# A minibinder for a Streptomyces helix-turn-helix protein

A lysine stands out among the leucines and valines of this site. In the starting design, a binder tyrosine hydrogen-bonds to it, a proline leans against it, and the binder's backbone meets it as well. It belongs to a helix-turn-helix domain containing protein from Streptomyces acidiscabies, targeted here by a three-helix minibinder of 63 residues.

Target sequence: MTLDQVARQAGVGIGTLYRHFPSREALVEALYREEVEQLCASVDTLLAQLRPDLALRSWMDHFADYVEAKREMGDALRALIDTGVVTAATSRERLAGALRHLLAAGAADGTLRADLRAEDMVTAVVGMVSATAIAGGREQLGRLFDLMLDAARGRVGEHGT

Starting binder: MSSFDEALILYYLWKMSKSPKIKKRLVKAFERAVKELIKEYNETGDDDIKDEMQILVNIFEPH

Computed backbone of the complex, before any changes:
């Protein structure tokens, strides 16, 4: 199978592809921009349509879908990271930014606790997705996300004594 | 066309189509690109190869 055959299956002419991306650098920049903006644009879109607590819950599903879509490349990606010559730290910072936006909106309108740290939420969400990356694990992940949302809402007034 | 270039093009096409057939080809091309880059970097220490390895991590690592 050639790239021309693959492009036709996607409904795109190979010449059209080269006109939009005249160089390797143009393609790389476009792909990187899409990856970074998907997480940020997802937050803005969700907050435009949903209360922040529901936006947070929906964002968790979007993140899980995003990770699942890339899972088949995980072993080769790990081999790259294991070389020790490349860095992978920026994705955690991007996730923390997205969650900080959601948590701030929820604190402002009272649908989420004001004492949550975005970094803790990143660790929890990433950990739950990783731990449930098995056959049938998506249903368990949904239940774990529901528990996390309940904790993130908290009961106003029950935290003081 | 290098396996690196093929992987980038197939990723773009897969995002546009969501085709399982394109996804399978993407996974194979990505695996080849990674193997080739690691081998070449181990042999040469070339910073251009390191840059390509970094590009693959930046694009393909789940965020």
């Amino acid at each position: 199978m050639t790239l021309d055959q693959v492009a036709r299956q996607a409904g795109v002419g190979i010449g059209t592809l080269y006109r939009h991306f005249p160089s390797r650098e143009a393609l790389v920049e476009a792909l990187y921009r899409e990856e970074v903006e998907q997480l940020c644009a997802s937050v803005d879109t969700l907050l435009a349509q949903l209360r922040p607590d529901l936006a947070l819950r929906s964002w968790m599903d979007h993140f899980a879908d995003y990770v699942e879509a890339k899972r088949e490349m995980g072993d080769a990606l790990r081999a790259l990271i294991d070389t020790g010559v490349v860095t992978a730290a920026t994705s955690r910072e991007r996730l923390a930014g997205a969650l900080r936006h959601l948590l701030a909106a929820g604190a402002a309108d009272g649908t989420l606790r004001a004492d949550l740290r975005a970094e803790d939420m990143v660790t929890a969400v990433v950990g739950m997705v990783s731990a449930t990356a098995i056959a049938g694990g998506r249903e368990q992940l949904g239940r774990l996300f529901d528990l996390m949302l309940d904790a993130a809402r908290g009961r106003v007034g029950e935290h003081g004594t | 066309m290098s396996s690196f270039d093929e992987a980038l093009i197939l990723y773009y096409l897969w995002k546009m189509s969501k085709s399982p057939k394109i996804k399978k080809r993407l996974v194979k091309a990505f695996e080849r690109a990674v193997k080739e880059l690691i081998k070449e970097y181990n042999e040469t220490g070339d910073d251009d190869i390191k840059d390509e390895m970094q590009i693959l991590v930046n694009i393909f690592e789940p965020h």

The structures and the changes in binding are all computational predictions, with nothing measured. Each variant is made from the incumbent, the best design so far, and compared with it.

## The C-terminal residue

H63Y comes out far ahead in the prediction. The binder's His63 lies against the target's Leu39, Tyr66 and Ser91. Tyrosine settles instead against Phe63, Val67 and Val126, and hydrogen-bonds to Ser130 and, through its backbone, to Arg92. A larger ring tipped with a hydroxyl probably suits this greasy pocket with a polar partner in reach. The variant becomes the incumbent.

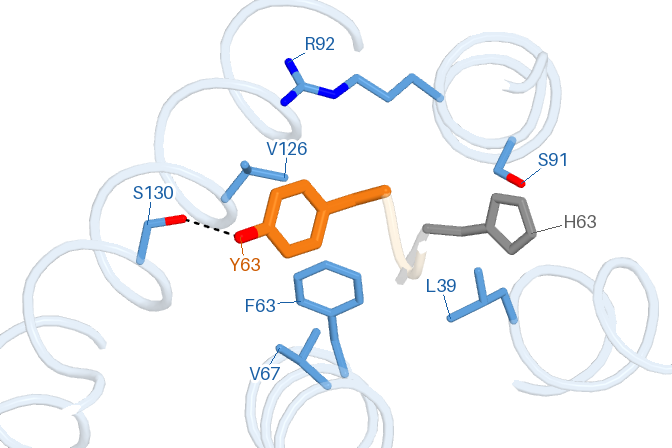
H63Y, with the old side chain gray, the new one orange, and target residues including Phe63, Val67, Val126 and Ser130 blue. The close-ups each come from a single predicted structure, whose polar contacts are dashed; a bond that most other predictions lack is treated as absent in the text.

## Along the target's N-terminal region

With I22V, the prediction is level with the incumbent. The binder's Ile22 touches the target's Val6, Gln9 and Ala10, while the shorter valine keeps only Val6. The extra reach seems dispensable, but isoleucine stays.

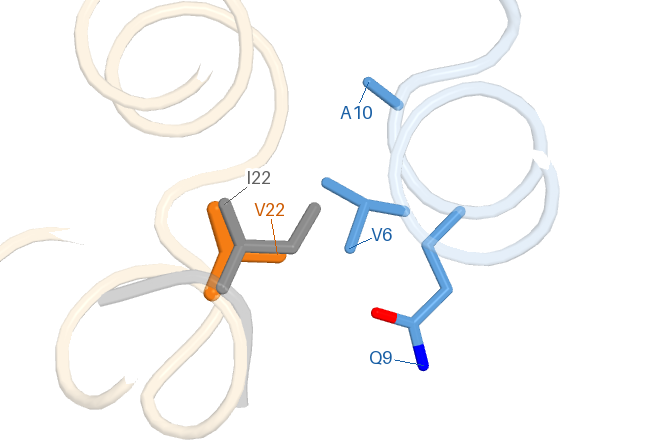
I22V beside the target's Val6, Gln9 and Ala10.

D5E also makes no real difference and is left out. The binder's Asp5 forms a salt bridge with the target's Arg24, whereas glutamate only grazes Arg24 and Leu27. The bridge may matter little, perhaps because the binder's Glu52 also pairs with that arginine.

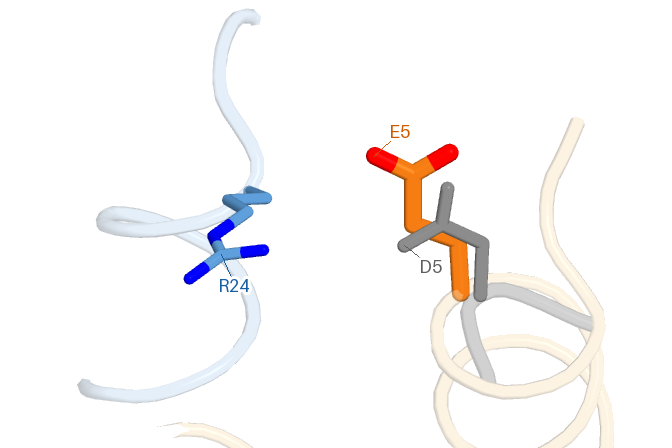
D5E near the target's Arg24.

R25F finishes even and is not kept. The binder's Arg25 hydrogen-bonds to the backbone of the target's Met1 and rests on Met1 and Val6. Phenylalanine retains just the packing on Met1, so the other contacts appear to be worth little.

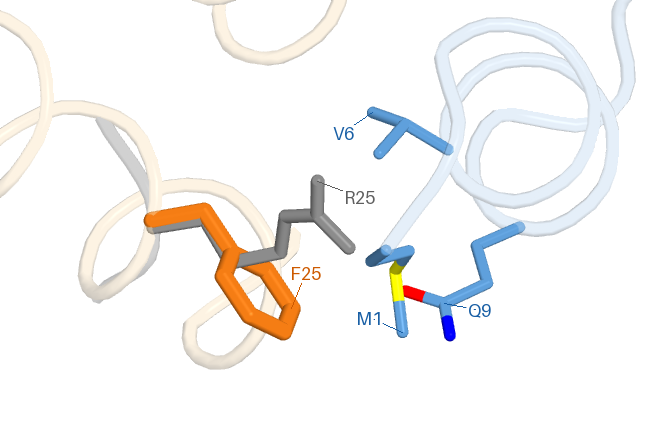
R25F with the target's Met1, Val6 and Gln9.

Together, F4E, L8D and E31R fall far behind in the prediction. The binder's Phe4 packs against the target's Arg24, which glutamate hardly reaches. Binder Leu8 covers the target's Leu27 and Leu31; aspartate leaves them for Val28 and a salt bridge with Arg24. Binder position 31 is marginal with either residue. Trading hydrophobic cover for charge is the likely cost, though no single edit can be blamed.

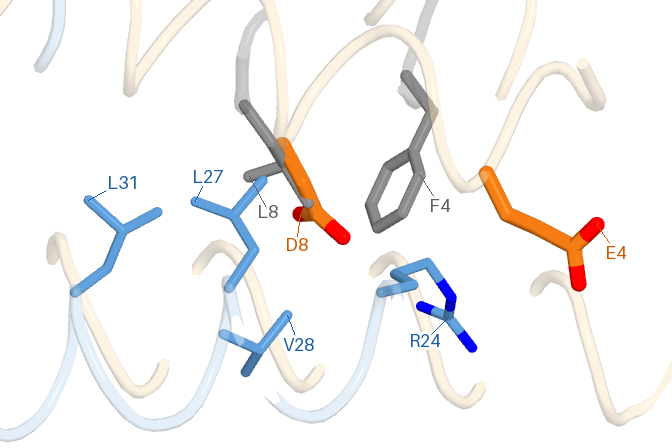
L8D and F4E with the target's Arg24, Leu27, Val28 and Leu31.

## Around the target's Lys70

P62S comes out far behind. The binder's Pro62 sits against the target's Tyr66, Val67 and Lys70, and serine loses Tyr66. Proline also restricts the backbone, so it may both fill this spot and hold the neighbouring binder Tyr63 in position.

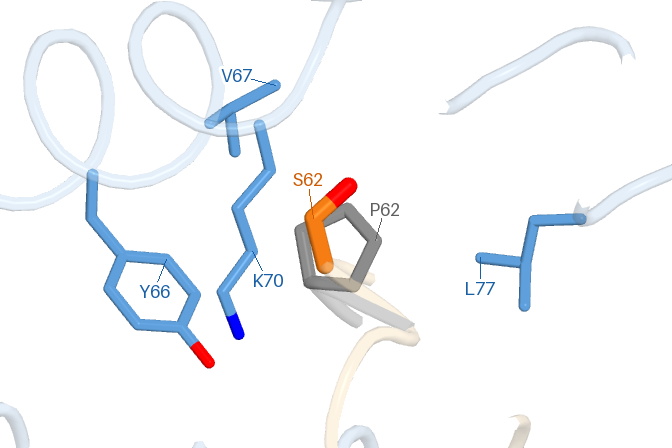
P62S with the target's Tyr66, Val67, Lys70 and Leu77.

The prediction puts V27F behind the incumbent. The binder's Val27 touches the target's Glu72, and phenylalanine adds Met73, but the salt bridge from binder Lys23 to Glu72 disappears. The ring may crowd its neighbours; more contact does not guarantee a better fit.

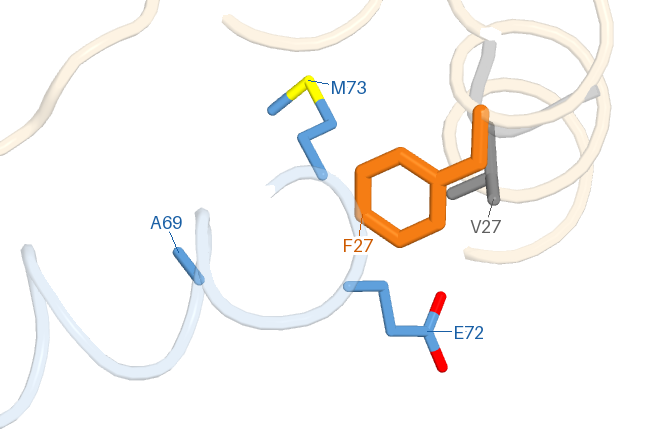
V27F beside the target's Ala69, Glu72 and Met73.

Combining D5Y, Y11T and P62E leaves the design far behind. Tyrosine at binder position 5 replaces the salt bridge to the target's Arg24 with packing. The binder's Tyr11 lies on the target's Leu31 and Glu35 and hydrogen-bonds to the latter, while threonine keeps only Leu31. Glutamate at 62 abandons proline's site and merely brushes the target's Ala89 and Thr90, and the whole binder shifts. Losing proline is already costly alone, but the other edits may contribute.

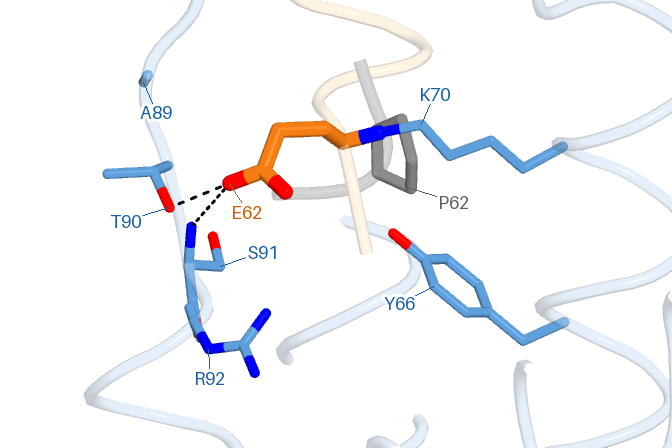
P62E, with the old binder laid onto the new pose, near the target's Tyr66, Lys70, Ala89 and Thr90.

M16K, I22V and K23Y come out ahead in the prediction, and all three enter the incumbent. The binder's Met16 touches the target's Val12, whereas lysine scarcely meets Ala10. Valine at 22 again keeps only the target's Val6. Tyrosine at 23 preserves lysine's hydrogen bond to the target's Ala69 backbone and exchanges the Glu72 salt bridge for packing on Ala69 and Glu72. Since I22V alone is neutral, the gain plausibly comes from the new ring, from Lys16, or from the combination.

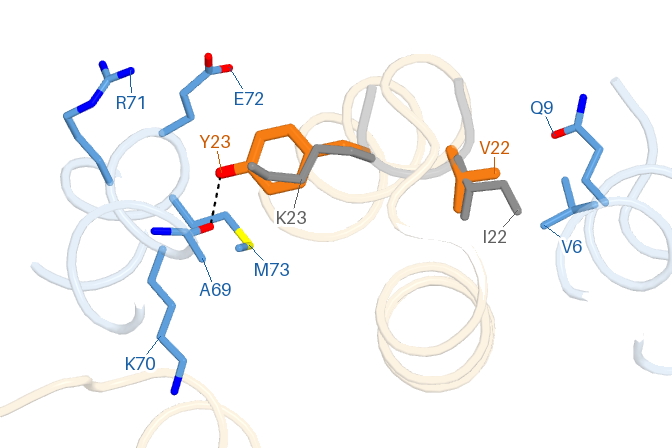
K23Y and I22V with the target's Val6, Gln9, Ala69 and Glu72.

## The target's Glu35 and the stretch around Thr90

Y11M with N58D lands far behind. Methionine at binder position 11 holds the target's Leu31 but loses the packing and hydrogen bond to Glu35. Aspartate at 58 stays on the target's Tyr32, as asparagine does, and adds a backbone hydrogen bond to Arg94. The missing tyrosine is the likelier cause, although the pair does not isolate it.

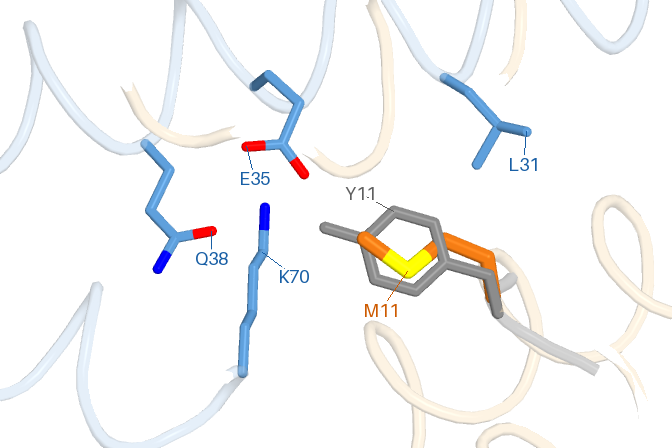
Y11M with the target's Leu31, Glu35, Gln38 and Lys70.

R25A leaves the prediction essentially unchanged and is not adopted. Alanine gives up the hydrogen bond to the target's Met1 backbone and only skims Gln9. With a ring and a methyl group both tolerated, this binder position looks permissive.

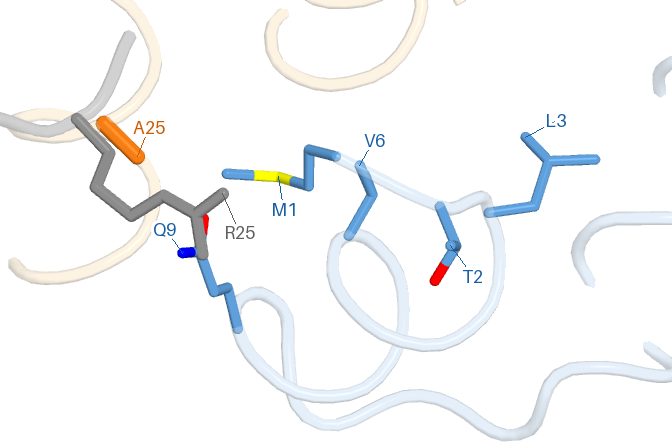
R25A near the target's Met1, Val6 and Gln9.

Paired, N58D and E61S come out ahead and are carried forward. The binder's Asp58 keeps the target's Tyr32, packs against and hydrogen-bonds to Thr90, and bonds through its backbone to Arg94. At binder position 61, glutamate lies on the target's Ala88 and Ala89 and hydrogen-bonds to the Ala89 backbone; serine touches Leu77 instead, keeping the backbone bond to Ser91. The smaller residue may let this stretch of target settle closer. N58D is evidently acceptable here, which adds suspicion to Y11M in the earlier pair.

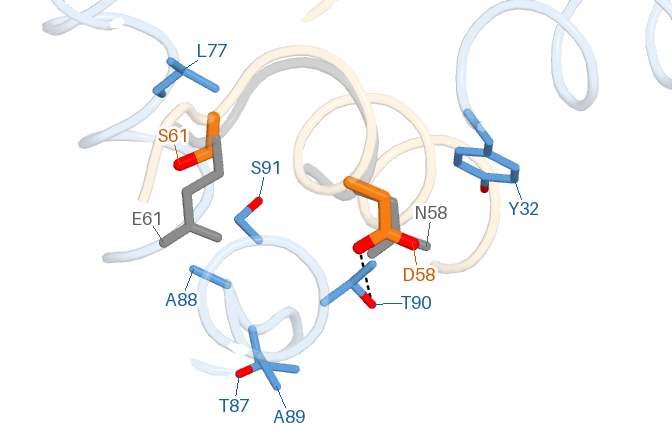
E61S and N58D with the target's Tyr32, Leu77, Ala89, Thr90 and Ser91.

## The hydrophobic faces of the helices

F30Y and Y41F together slip behind in the prediction. Binder residue 30 still packs on the target's Met73, Ala76 and Leu77, and residue 41 on Val85, though binder Lys15 loses its packing on the target's Glu34. These contacts do not readily explain the result. One possibility is the cost of burying a hydroxyl at 30 among nonpolar side chains.

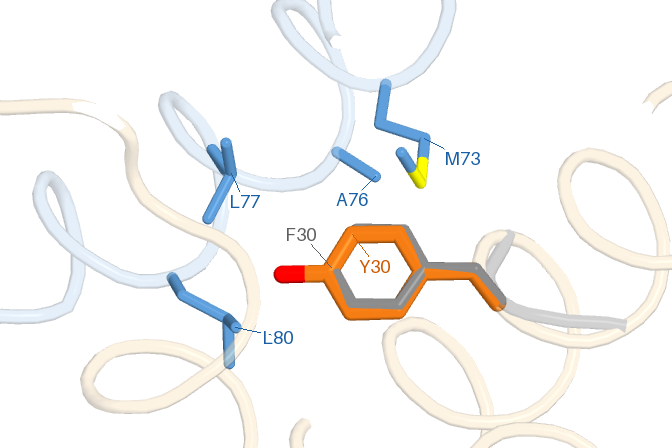
F30Y against the target's Met73, Ala76, Leu77 and Leu80.

The set I9M, V34A and I49V draws level, so the incumbent stands. Methionine at binder position 9 packs on the target's Leu3, Val6 and Leu27, in a region isoleucine only grazes. Alanine at 34 keeps the target's Leu80 but loses Ala76, and neither residue at 49 makes steady contact. A gain and a loss may cancel, or none of these edits may matter much.

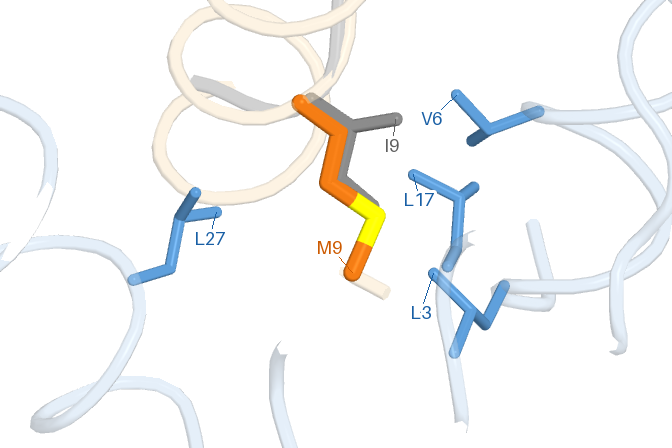
I9M among the target's Leu3, Val6, Leu17 and Leu27.

## Polar contacts across the site

D5Q is neither ahead nor behind, and aspartate stays. Glutamine drops the salt bridge to the target's Arg24 and just brushes Leu27. As with D5E, that bridge appears optional.

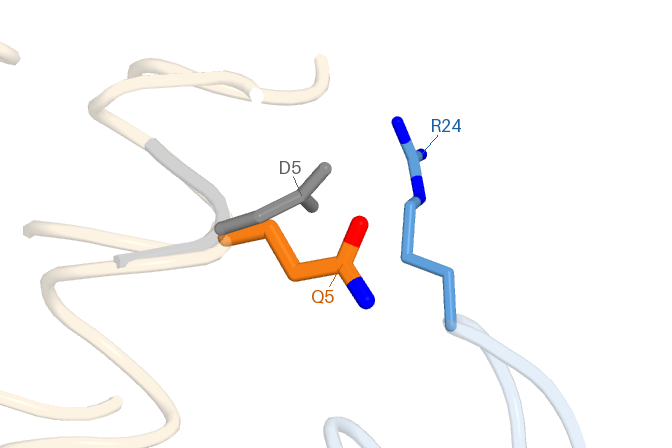
D5Q near the target's Arg24.

For Y23W the prediction is a tie, and tyrosine remains. The binder's Tyr23 hydrogen-bonds to the target's Ala69 backbone and rests on Glu72. Tryptophan spreads over Ala69, Lys70 and Met73 and bonds to Glu72 instead, while binder Tyr11 loses its bond to Lys70. Either ring seems to serve.

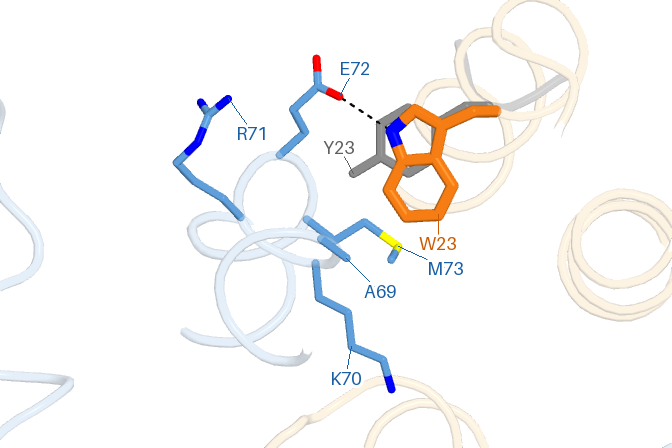
Y23W with the target's Ala69, Lys70, Glu72 and Met73.

The reversion D58N comes out level and is not taken up. Asparagine keeps aspartate's contacts with the target's Tyr32, Thr90 and Arg94, adding a hydrogen bond to Tyr32. The charge thus looks unnecessary, which points to E61S as the main source of that pair's gain.

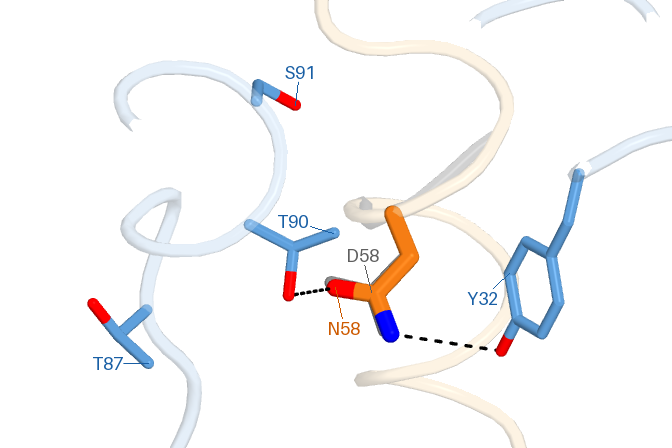
D58N with the target's Tyr32, Thr87, Thr90 and Ser91.

F4L, Y11R and V27F put the design far behind in the prediction. Leucine at binder position 4 still packs on the target's Arg24. Arginine at 11 keeps the target's Leu31 and forms salt bridges with Glu34 and Glu35, but loses tyrosine's packing on Glu35 and its bond to Lys70. Phenylalanine at 27 again reaches the target's Met73, and binder Tyr23 lets go of the Ala69 backbone. V27F is unfavourable alone, so Y11R cannot take all the blame, but its salt bridges do not rescue the variant.

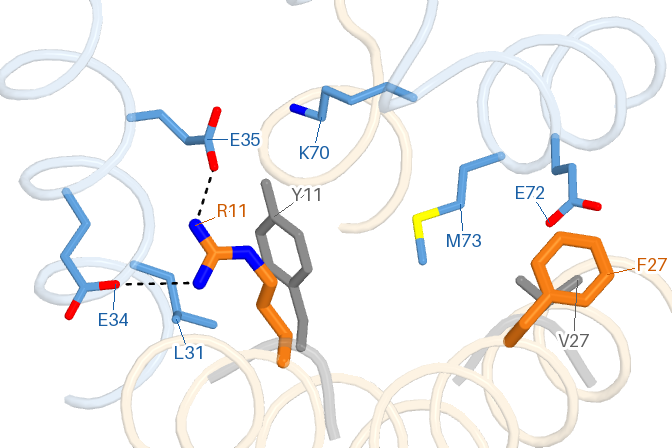
Y11R and V27F with the target's Leu31, Glu34, Glu35, Lys70, Glu72 and Met73.

## The whole interface

The best design carries M16K, I22V, K23Y, N58D, E61S and H63Y. It comes out far ahead of the start in the prediction, with a confidently modelled interface.

Final binder: MSSFDEALILYYLWKKSKSPKVYKRLVKAFERAVKELIKEYNETGDDDIKDEMQILVDIFSPY

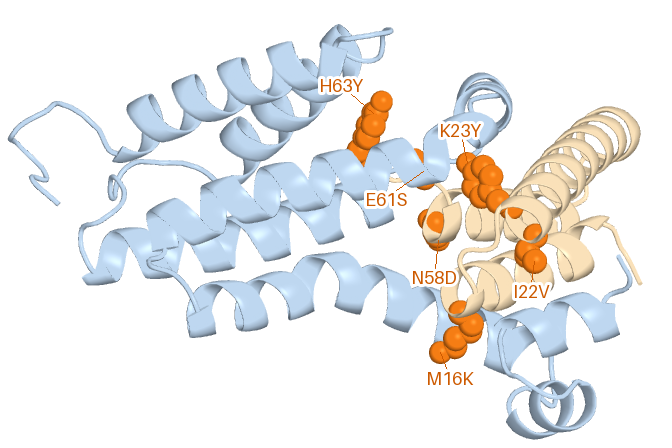
The final complex, with the target pale blue, the binder pale orange, and side chains that differ from the start as orange spheres.

The predictions most clearly favor the binder's tail: tyrosine at 63, reaching the target's Phe63, Val126 and Ser130, and proline at 62, against Tyr66, Val67 and Lys70. Before them, a small serine at 61 appears helpful, and either aspartate or asparagine serves at 58.

On the binder's helices, they favor tyrosine at 11, bridging the target's Leu31, Glu35 and Lys70, hydrophobic residues at 4 and 8, an aromatic ring at 23, and phenylalanine at 30. These preferences are less certain because they rest largely on combined edits. Binder positions 5, 22 and 25 tolerate the substitutions tried singly.

The predictions argue against replacing the binder's Pro62 or putting a bulky ring at 27 and, more tentatively, against removing Tyr11 or placing acids at 4 and 8. Overall, they favor well-fitted hydrophobic side chains, with hydrogen bonds where a partner is in reach, over added salt bridges.